The target was the flagellar basal body rod protein FlgB from a Planctomycetota bacterium.

Target sequence: MNISLTAADNITEVLSKILEFTERRRALITQNIMNVNTPGYEPKDMDVTEFADLMAQAISEHIYSQRLLLCDGKHVHFGREGSFETTSLIDERAAELLATDSREYLRYQTAKLSENLLNSHVAAGLLDRREMRDAPPRYF

Starting nanobody sequence: QVQLQESGGGLVQAGGSLRLSCAASGNISSFLDIGWYRQAPGKEREFVAGIVILIPIYADSVKGRFTISRDNAKNTVYLQMNSLKPEDTAVYYCAARGFFSLPLYWGQGTQVTVSS

A model of the two together, with the target as the first chain:
Amino acid sequence: MNISLTAADNITEVLSKILEFTERRRALITQNIMNVNTPGYEPKDMDVTEFADLMAQAISEHIYSQRLLLCDGKHVHFGREGSFETTSLIDERAAELLATDSREYLRYQTAKLSENLLNSHVAAGLLDRREMRDAPPRYF
Amino acid sequence: QVQLQESGGGLVQAGGSLRLSCAASGNISSFLDIGWYRQAPGKEREFVAGIVILIPIYADSVKGRFTISRDNAKNTVYLQMNSLKPEDTAVYYCAARGFFSLPLYWGQGTQVTVSS
């Protein structure tokens, strides 16, 4: 069934974009943690809310029409042919914590890292599960 | 802000069926994960079934008996529970999480009691 195969491809693309986003975000958060003692360091993050909103819109469209529409935002640009682009932003809350309470700064960054790794792990595991199901579906 | 409202619980004989519903405030397609957990008296809350990044996932203890589905027009997720066993007796909670949201949003729970 062509529509079913197209829907499966859309899910794979969603999972792949989650992996791309979480990989880039992990690098930023890891850098923030490693620089806890670096004078003048400005911690950064990605626009997680925008990514979440764009992905939710794409998922909603996929459910409705079986088409995946990944629209660009201000700081998140989906592309074709691997041209996914993101803009990092100064994390103002992290900058305040870094200046005033390095222990809370590390707790804040570690919590974000854990959330990000969970999302990456779930998406990767679901992709592995789908690849292991290369056999034709039985519902033919 | 998200609110989840479960319904459809009750008393049923072993081998019977129930359908649980979870109505969400807001569009349920906005959630990365949405599904069901259950807690029997004196036990820890355990995962039952969920739609995780568009993929249905089931606990081993319910595979083949329970089916999760969604109806976006009614903004509702369903858990169809067939071949119920006394071991399925628990409070069933709807839970959902948006993209990159740390806290799960929880419903109030609905009691399912399966008599032998």

Every structure and binding effect described here was computed, not measured.

The first step was S29G, and my read of the prediction was probably no real difference in affinity. In the binder's CDR1, Ser29 had rested against target Ser60, whereas glycine found no lasting partner. That contact apparently mattered little at this stage, and the starting design remained the incumbent.

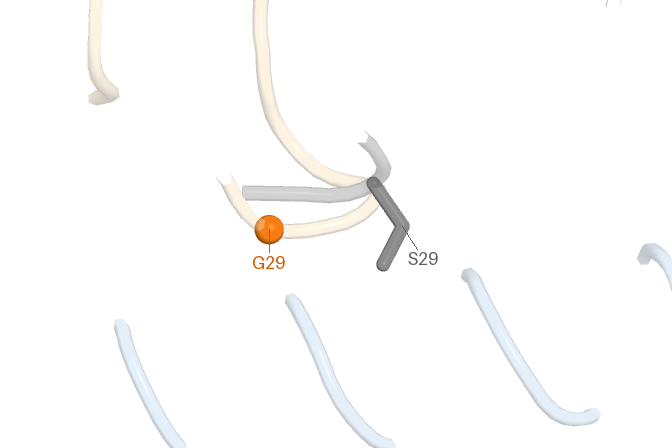
S29G, with the old binder laid onto the new pose and no target residue near enough to draw; close-ups show old side chains in gray, new ones in orange and target residues in blue. These views use one predicted model apiece and draw its polar contacts as dashes; the description keeps to bonds found in a majority of the models.

In terms of predicted binding, I55L was neither a gain nor a loss. Ile55 in CDR2 had touched target Ile11, Leu126 and Arg130. Leucine kept the two hydrophobic partners and let go of Arg130, which suggested that this contact was dispensable. The incumbent stayed.

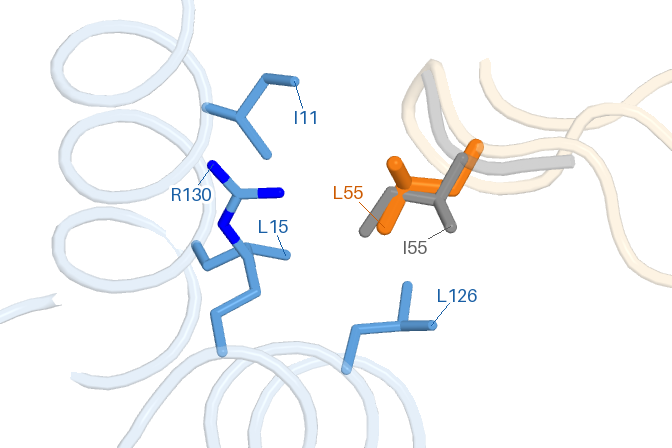
I55L beside target Ile11, Leu15, Leu126 and Arg130.

With the incumbent as the baseline, S30N plus F99V lowered predicted affinity and was dropped. Binder Ser30 had only grazed target Ala56, but Phe99 in CDR3 had lain against target Ile18, Ala52, Met55, Ala56 and Ile59. Removing a large ring from that hydrophobic patch was a plausible cause, although the variant could not be placed reliably and neither mutation was tried alone.

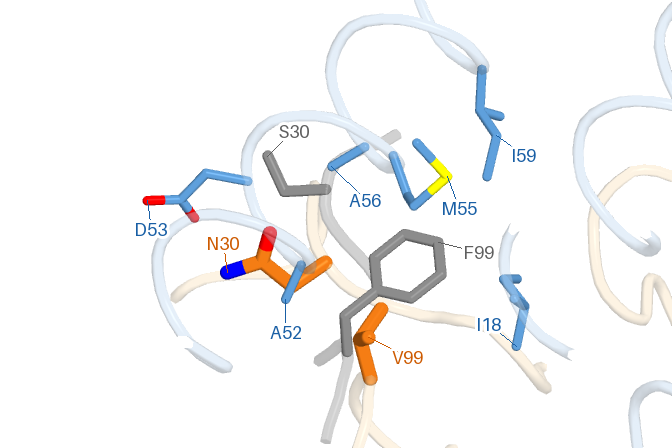
F99V and S30N, with target Ile18, Ala52, Met55, Ala56 and Ile59.

Binding-wise, the I57N variant was predicted to be improved, and it became the incumbent. Ile57 in CDR2 had leaned on target Leu126; asparagine instead hydrogen-bonded to target Arg129, a suitable partner for its amide oxygen. Among other shifts, binder Leu32 reached target Val122, and the hydrogen bond to target Asn119 passed from binder Arg97 to the backbone of binder Phe100. The benefit may therefore have been spread across the interface.

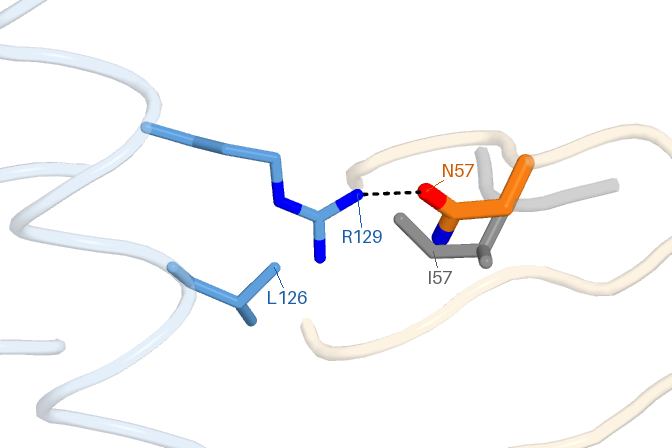
I57N beside target Leu126 and Arg129.

The computed consequence of D33S was strengthened binding, so it was carried forward. Asp33 in CDR1 had lacked a stable contact, while serine settled against Phe140, the target's last residue. Binder Phe99 also recovered target Ala52. A small neutral side chain probably suited the aromatic ring of Phe140 better than a carboxylate, which is costly to shield from water.

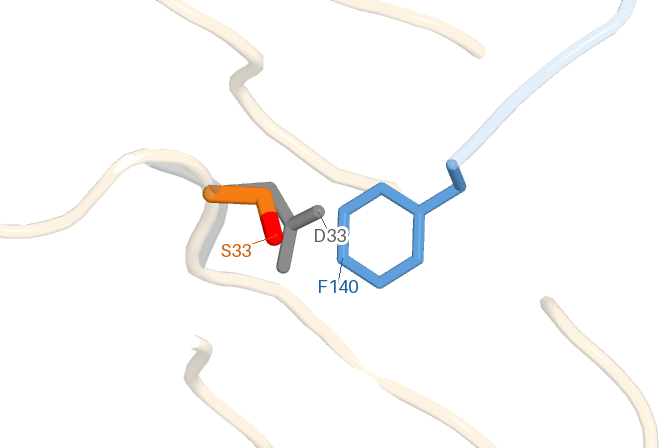
D33S beside target Phe140.

Given the mutation F100V, the binder was expected to hold the target less strongly, and the incumbent stood. Phe100 in CDR3 had nestled among target Phe21, Thr22, Val48, Phe51 and Asn119. Valine touched only target Asn119 and Val122 and lost the backbone hydrogen bond. It seemed too short to fill this pocket between helices.

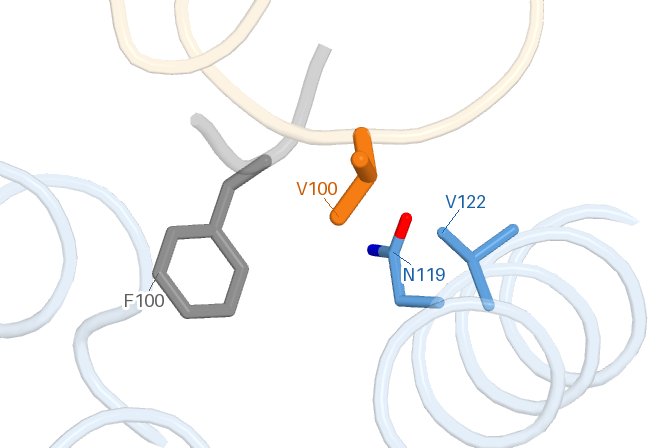
F100V, with the old binder laid onto the new pose, near target Asn119 and Val122.

My read on I55V with N57I was a probable gain in modelled affinity, and the pair joined the incumbent. Binder Val55 retained target Leu126 but not Ile11 or Arg130. Binder Asn57, by then lying against target Pro137, reverted to isoleucine and met target Met132, while binder Leu104 picked up target Phe140. New hydrophobic contacts near the target's C-terminus may have helped, but neither mutation could be credited separately.

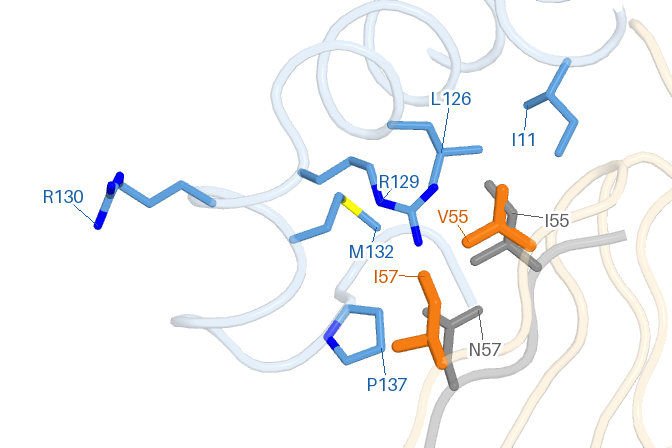
I55V and N57I, with target Ile11, Leu126, Arg130, Met132 and Pro137.

In terms of computed binding, L104I was level with the incumbent and was not adopted. Both isomers at this CDR3 position touched target Phe140, so the contact appeared indifferent to where the side chain branched.

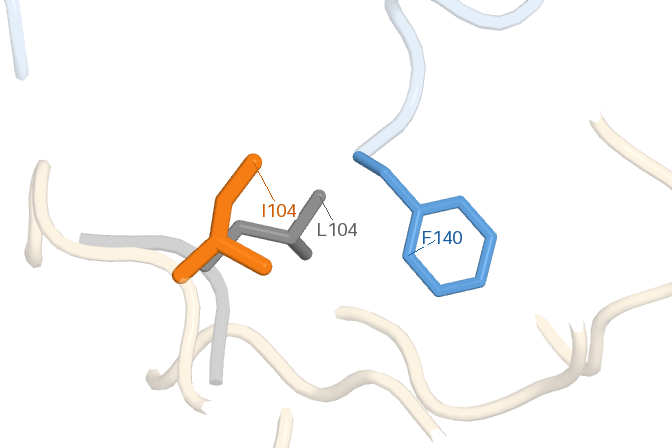
L104I beside target Phe140.

Against the incumbent, V52M with F100Y lowered predicted affinity and was set aside. In CDR2, Met52 kept valine's partners, target Leu126 and Phe140, and added Val122 and Pro137. Binder Tyr100 preserved the phenylalanine's contacts and added target Asn116. These broader contacts did not explain the loss; crowding by methionine or a hydroxyl in a largely nonpolar pocket could each have contributed.

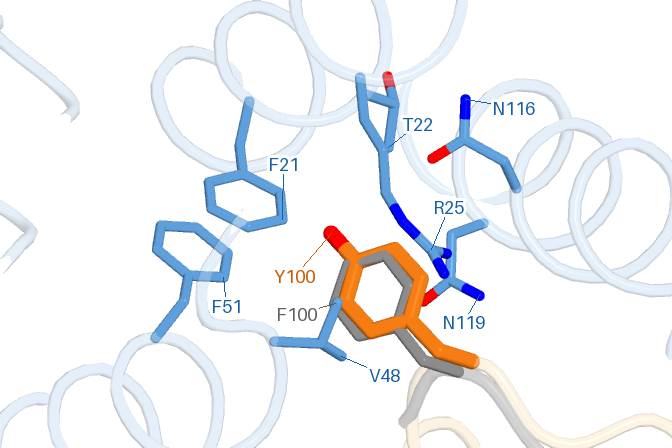
F100Y among target Phe21, Thr22, Val48, Phe51, Asn116 and Asn119.

Binding-wise, the variant carrying G50F and R97Y was predicted to be severely impaired, and it was discarded. Gly50 in CDR2 had just brushed target Phe140, and Arg97 in CDR3 had lain along target Leu118. No trustworthy pose emerged, so the contacts could not show whether added bulk or the missing arginine was responsible.

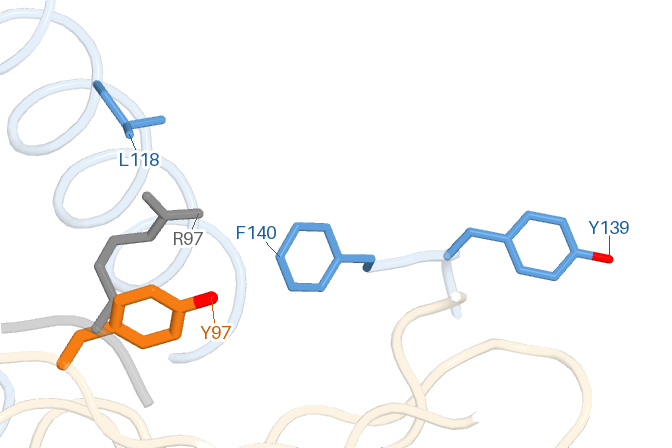
R97Y with target Leu118, Tyr139 and Phe140.

The modelled consequence of I53L was weakened binding, and isoleucine stayed. At this CDR2 position, leucine still touched target Leu15 and Ile18 and added Leu126. Elsewhere, binder Phe99 traded target Ile59 for Ala52 and Met55, and binder Leu104 left target Phe140. The beta-branched shape of isoleucine may have seated the surrounding interface better.

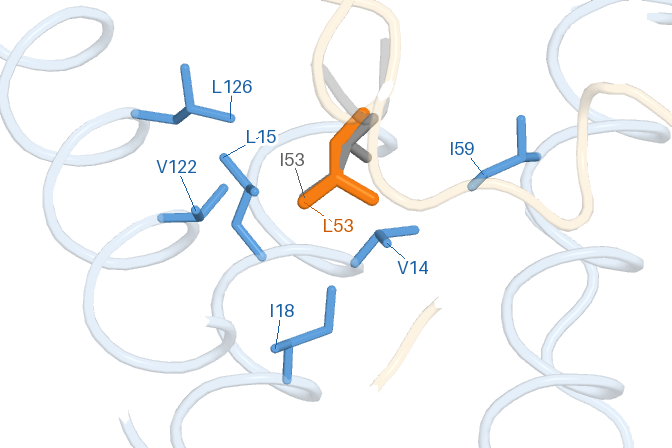
I53L among target Leu15, Ile18, Ile59 and Leu126.

With S29L and L104I together, the binder was expected to bind less strongly, and neither was kept. Binder Ser29 had by now been touching target Ala56 and Ile59 and hydrogen-bonding to Ser60. Leucine lay against target Ser60 and Ile63 without that bond, while binder position 104 stayed on target Phe140. Because L104I alone had been neutral on the same incumbent, S29L was the likelier cause. Glycine had been tolerated earlier, so bulk may have mattered as much as the lost hydroxyl.

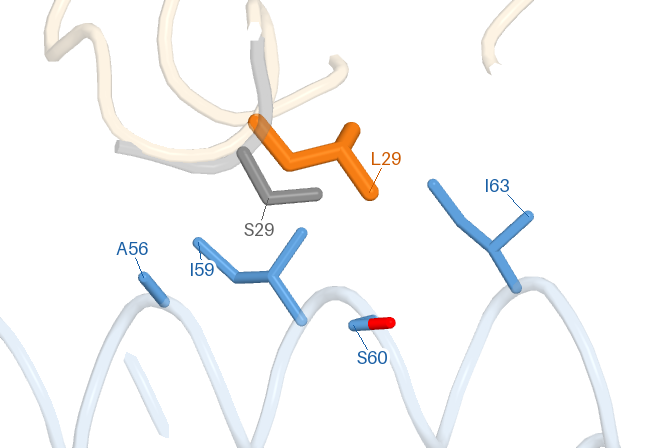
S29L beside target Ala56, Ile59, Ser60 and Ile63.

My read on R97H with F99M was a probable loss in predicted affinity, which left the incumbent in place. Binder His97 still met target Leu118, but binder position 99 moved from target Ile59 to Met55, and binder Leu102 lost target Ser114. Giving up either the arginine's reach and charge or the rigid phenyl ring could have accounted for this.

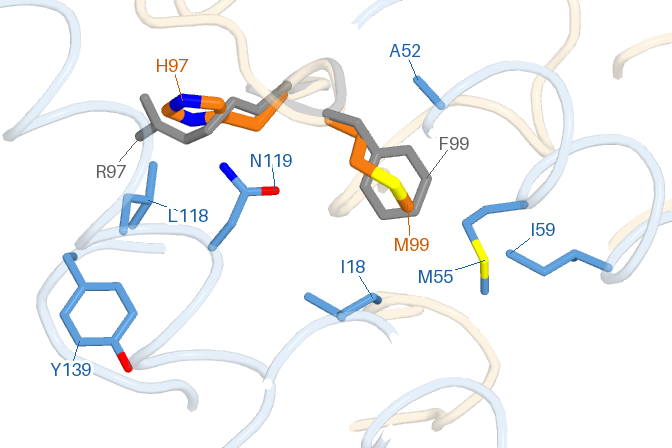
F99M and R97H, with target Ile18, Met55, Ile59 and Leu118.

In terms of predicted binding, G35I with G98E was an improvement over the incumbent and replaced it. Ile35 in CDR1 only skimmed target Phe140, as glycine had, and position 98 in CDR3 had no consistent partner before or after. The binder's Tyr37 and Phe47 actually lost contact with target Phe140. The contacts did not explain the gain; replacing glycines might have steadied the binder's own conformation, but that was conjecture.

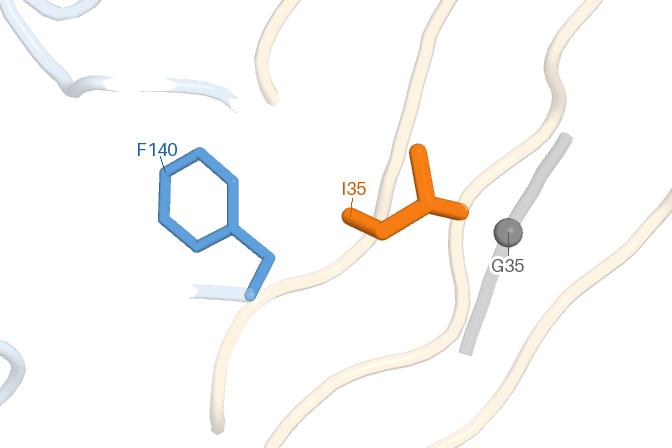
G35I beside target Phe140.

With the new incumbent as the baseline, S30K plus S33D sharply lowered computed affinity and was rejected. Binder Lys30, like serine, hardly reached target Ala56, and binder Asp33 gave up serine's faint contact with target Phe140. Binder Ser29 also lost target Ala56, Ile59 and Ser60. The outcome agreed with the earlier preference for serine over aspartate at position 33, although lysine may have added to the penalty.

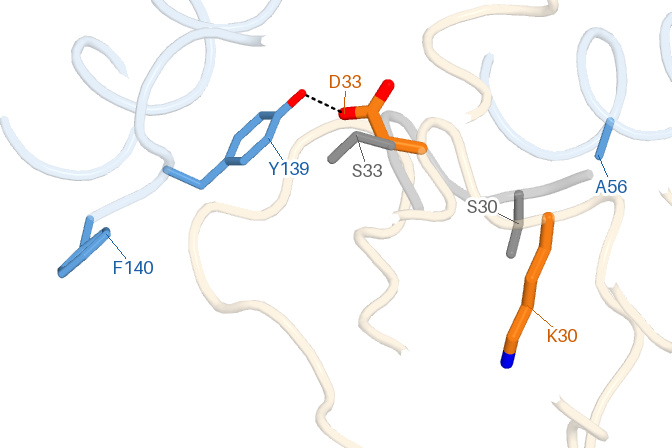
S33D and S30K, with target Ala56, Tyr139 and Phe140.

Binding-wise, the R97F variant was greatly impaired in the prediction, and arginine was retained. Binder Arg97 had touched target Leu118 and Phe140 while hydrogen-bonding to the Phe140 backbone. Phenylalanine met target Val122 instead, the pose shifted, and binder Ser29 came away from its target helix. Arginine probably helped fix the binder's orientation through a long stem and a hydrogen-bonding tip that a phenyl ring could not mimic.

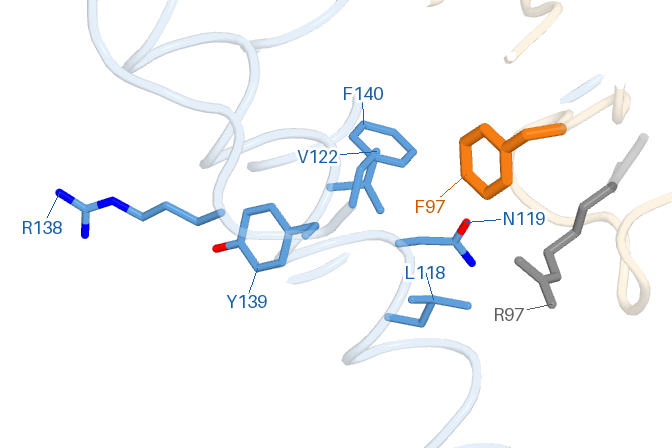
R97F among target Leu118, Asn119, Val122 and Phe140.

The predicted consequence of L54K with I57L was drastically weakened binding, and the incumbent held. Leu54 in CDR2 had sat among target Ile11, Ile59, His62 and Ile63, whereas binder Ile57 no longer had a regular partner. Placing a charge in that mostly hydrophobic cluster was the more plausible cause, but the mutations were not separated and the variant's pose was too uncertain to interpret.

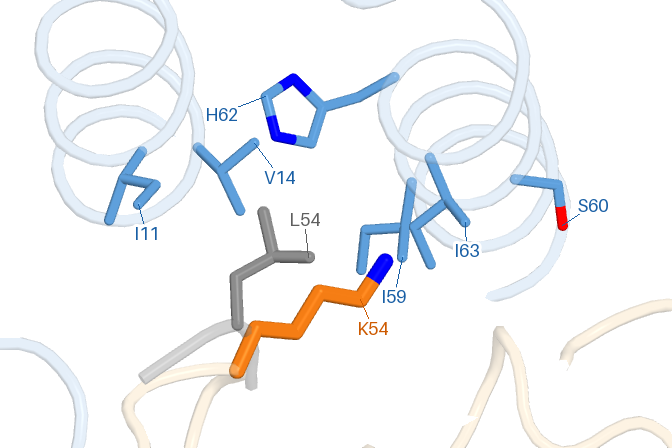
L54K, with the variant laid onto the earlier design's pose, near target Ile11, Ile59, His62 and Ile63.

Carrying I57R and L102A, the binder was expected to bind far less strongly, and the pair was dropped. Binder Arg57 made only glancing contact with target Leu126, Glu131, Met132 and Phe140, where isoleucine had made nothing lasting. In CDR3, Leu102 had covered target Ser114 and Glu115, but alanine scarcely reached Glu115. Lost packing, a poorly accommodated charge or both may have been responsible.

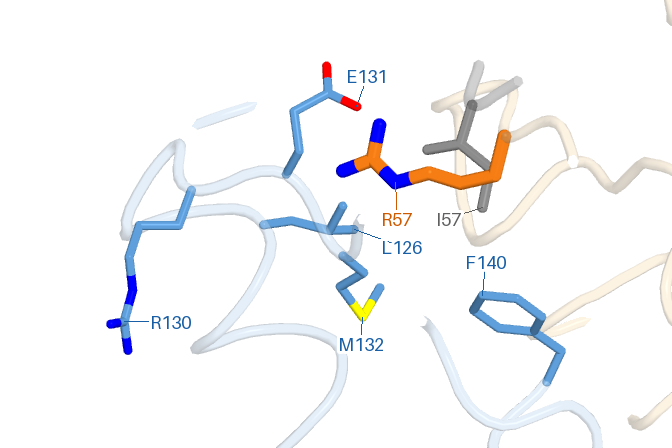
I57R near target Leu126, Glu131, Met132 and Phe140.

The best design overall was the incumbent established by G35I and G98E. It differed from the start by D33S, G35I, I55V and G98E, position 57 having returned to isoleucine. It was predicted to bind far better than the starting nanobody, with a confidently modelled interface.

Final sequence: QVQLQESGGGLVQAGGSLRLSCAASGNISSFLSIIWYRQAPGKEREFVAGIVILVPIYADSVKGRFTISRDNAKNTVYLQMNSLKPEDTAVYYCAAREFFSLPLYWGQGTQVTVSS

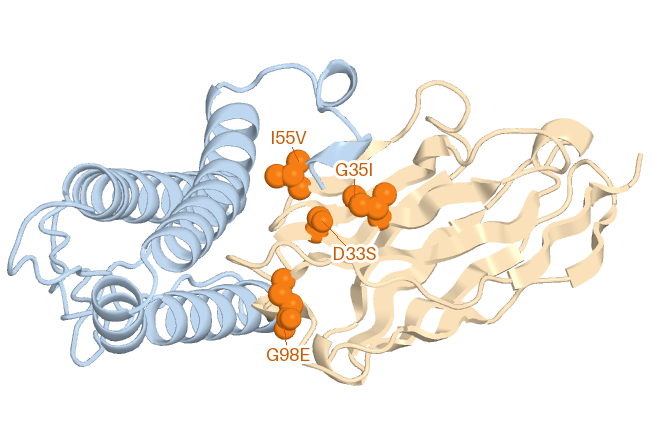
The whole final complex, with the target in pale blue, the binder in pale orange and the side chains that differ from the start as orange spheres.

The predictions favored a binder that met the target's helices with closely fitting hydrophobic side chains. In CDR3, that meant Phe100 in the pocket of target Phe21, Thr22, Val48 and Phe51, with its backbone bonded to target Asn119. In CDR2, it meant Ile53 against target Leu15 and Leu126, with binder Val52 and Val55 also on Leu126. Paired mutations gave less direct support for binder Leu54 among target Ile11, Ile59, His62 and Ile63, binder Phe99 on target Ile18 and Ile59, and binder Leu102 over target Ser114 and Glu115. Binder Leu32 lay on target Leu118, Asn119 and Val122 but was never varied.

Around that core, the predictions favored arginine at binder position 97, reaching the backbone of target Phe140, a small residue at binder position 29 beside target Ser60, and serine over aspartate at binder position 33. The binder's Ile35 and Glu98 were favored as a pair for reasons the contacts left open, while its positions 55 and 104 tolerated conservative aliphatic swaps. The clearest things to avoid in the binder were shrinking Phe100, making position 97 aromatic and exchanging Ile53 even for leucine; a charge at 54 and bulk at 29 were probably unfavorable too.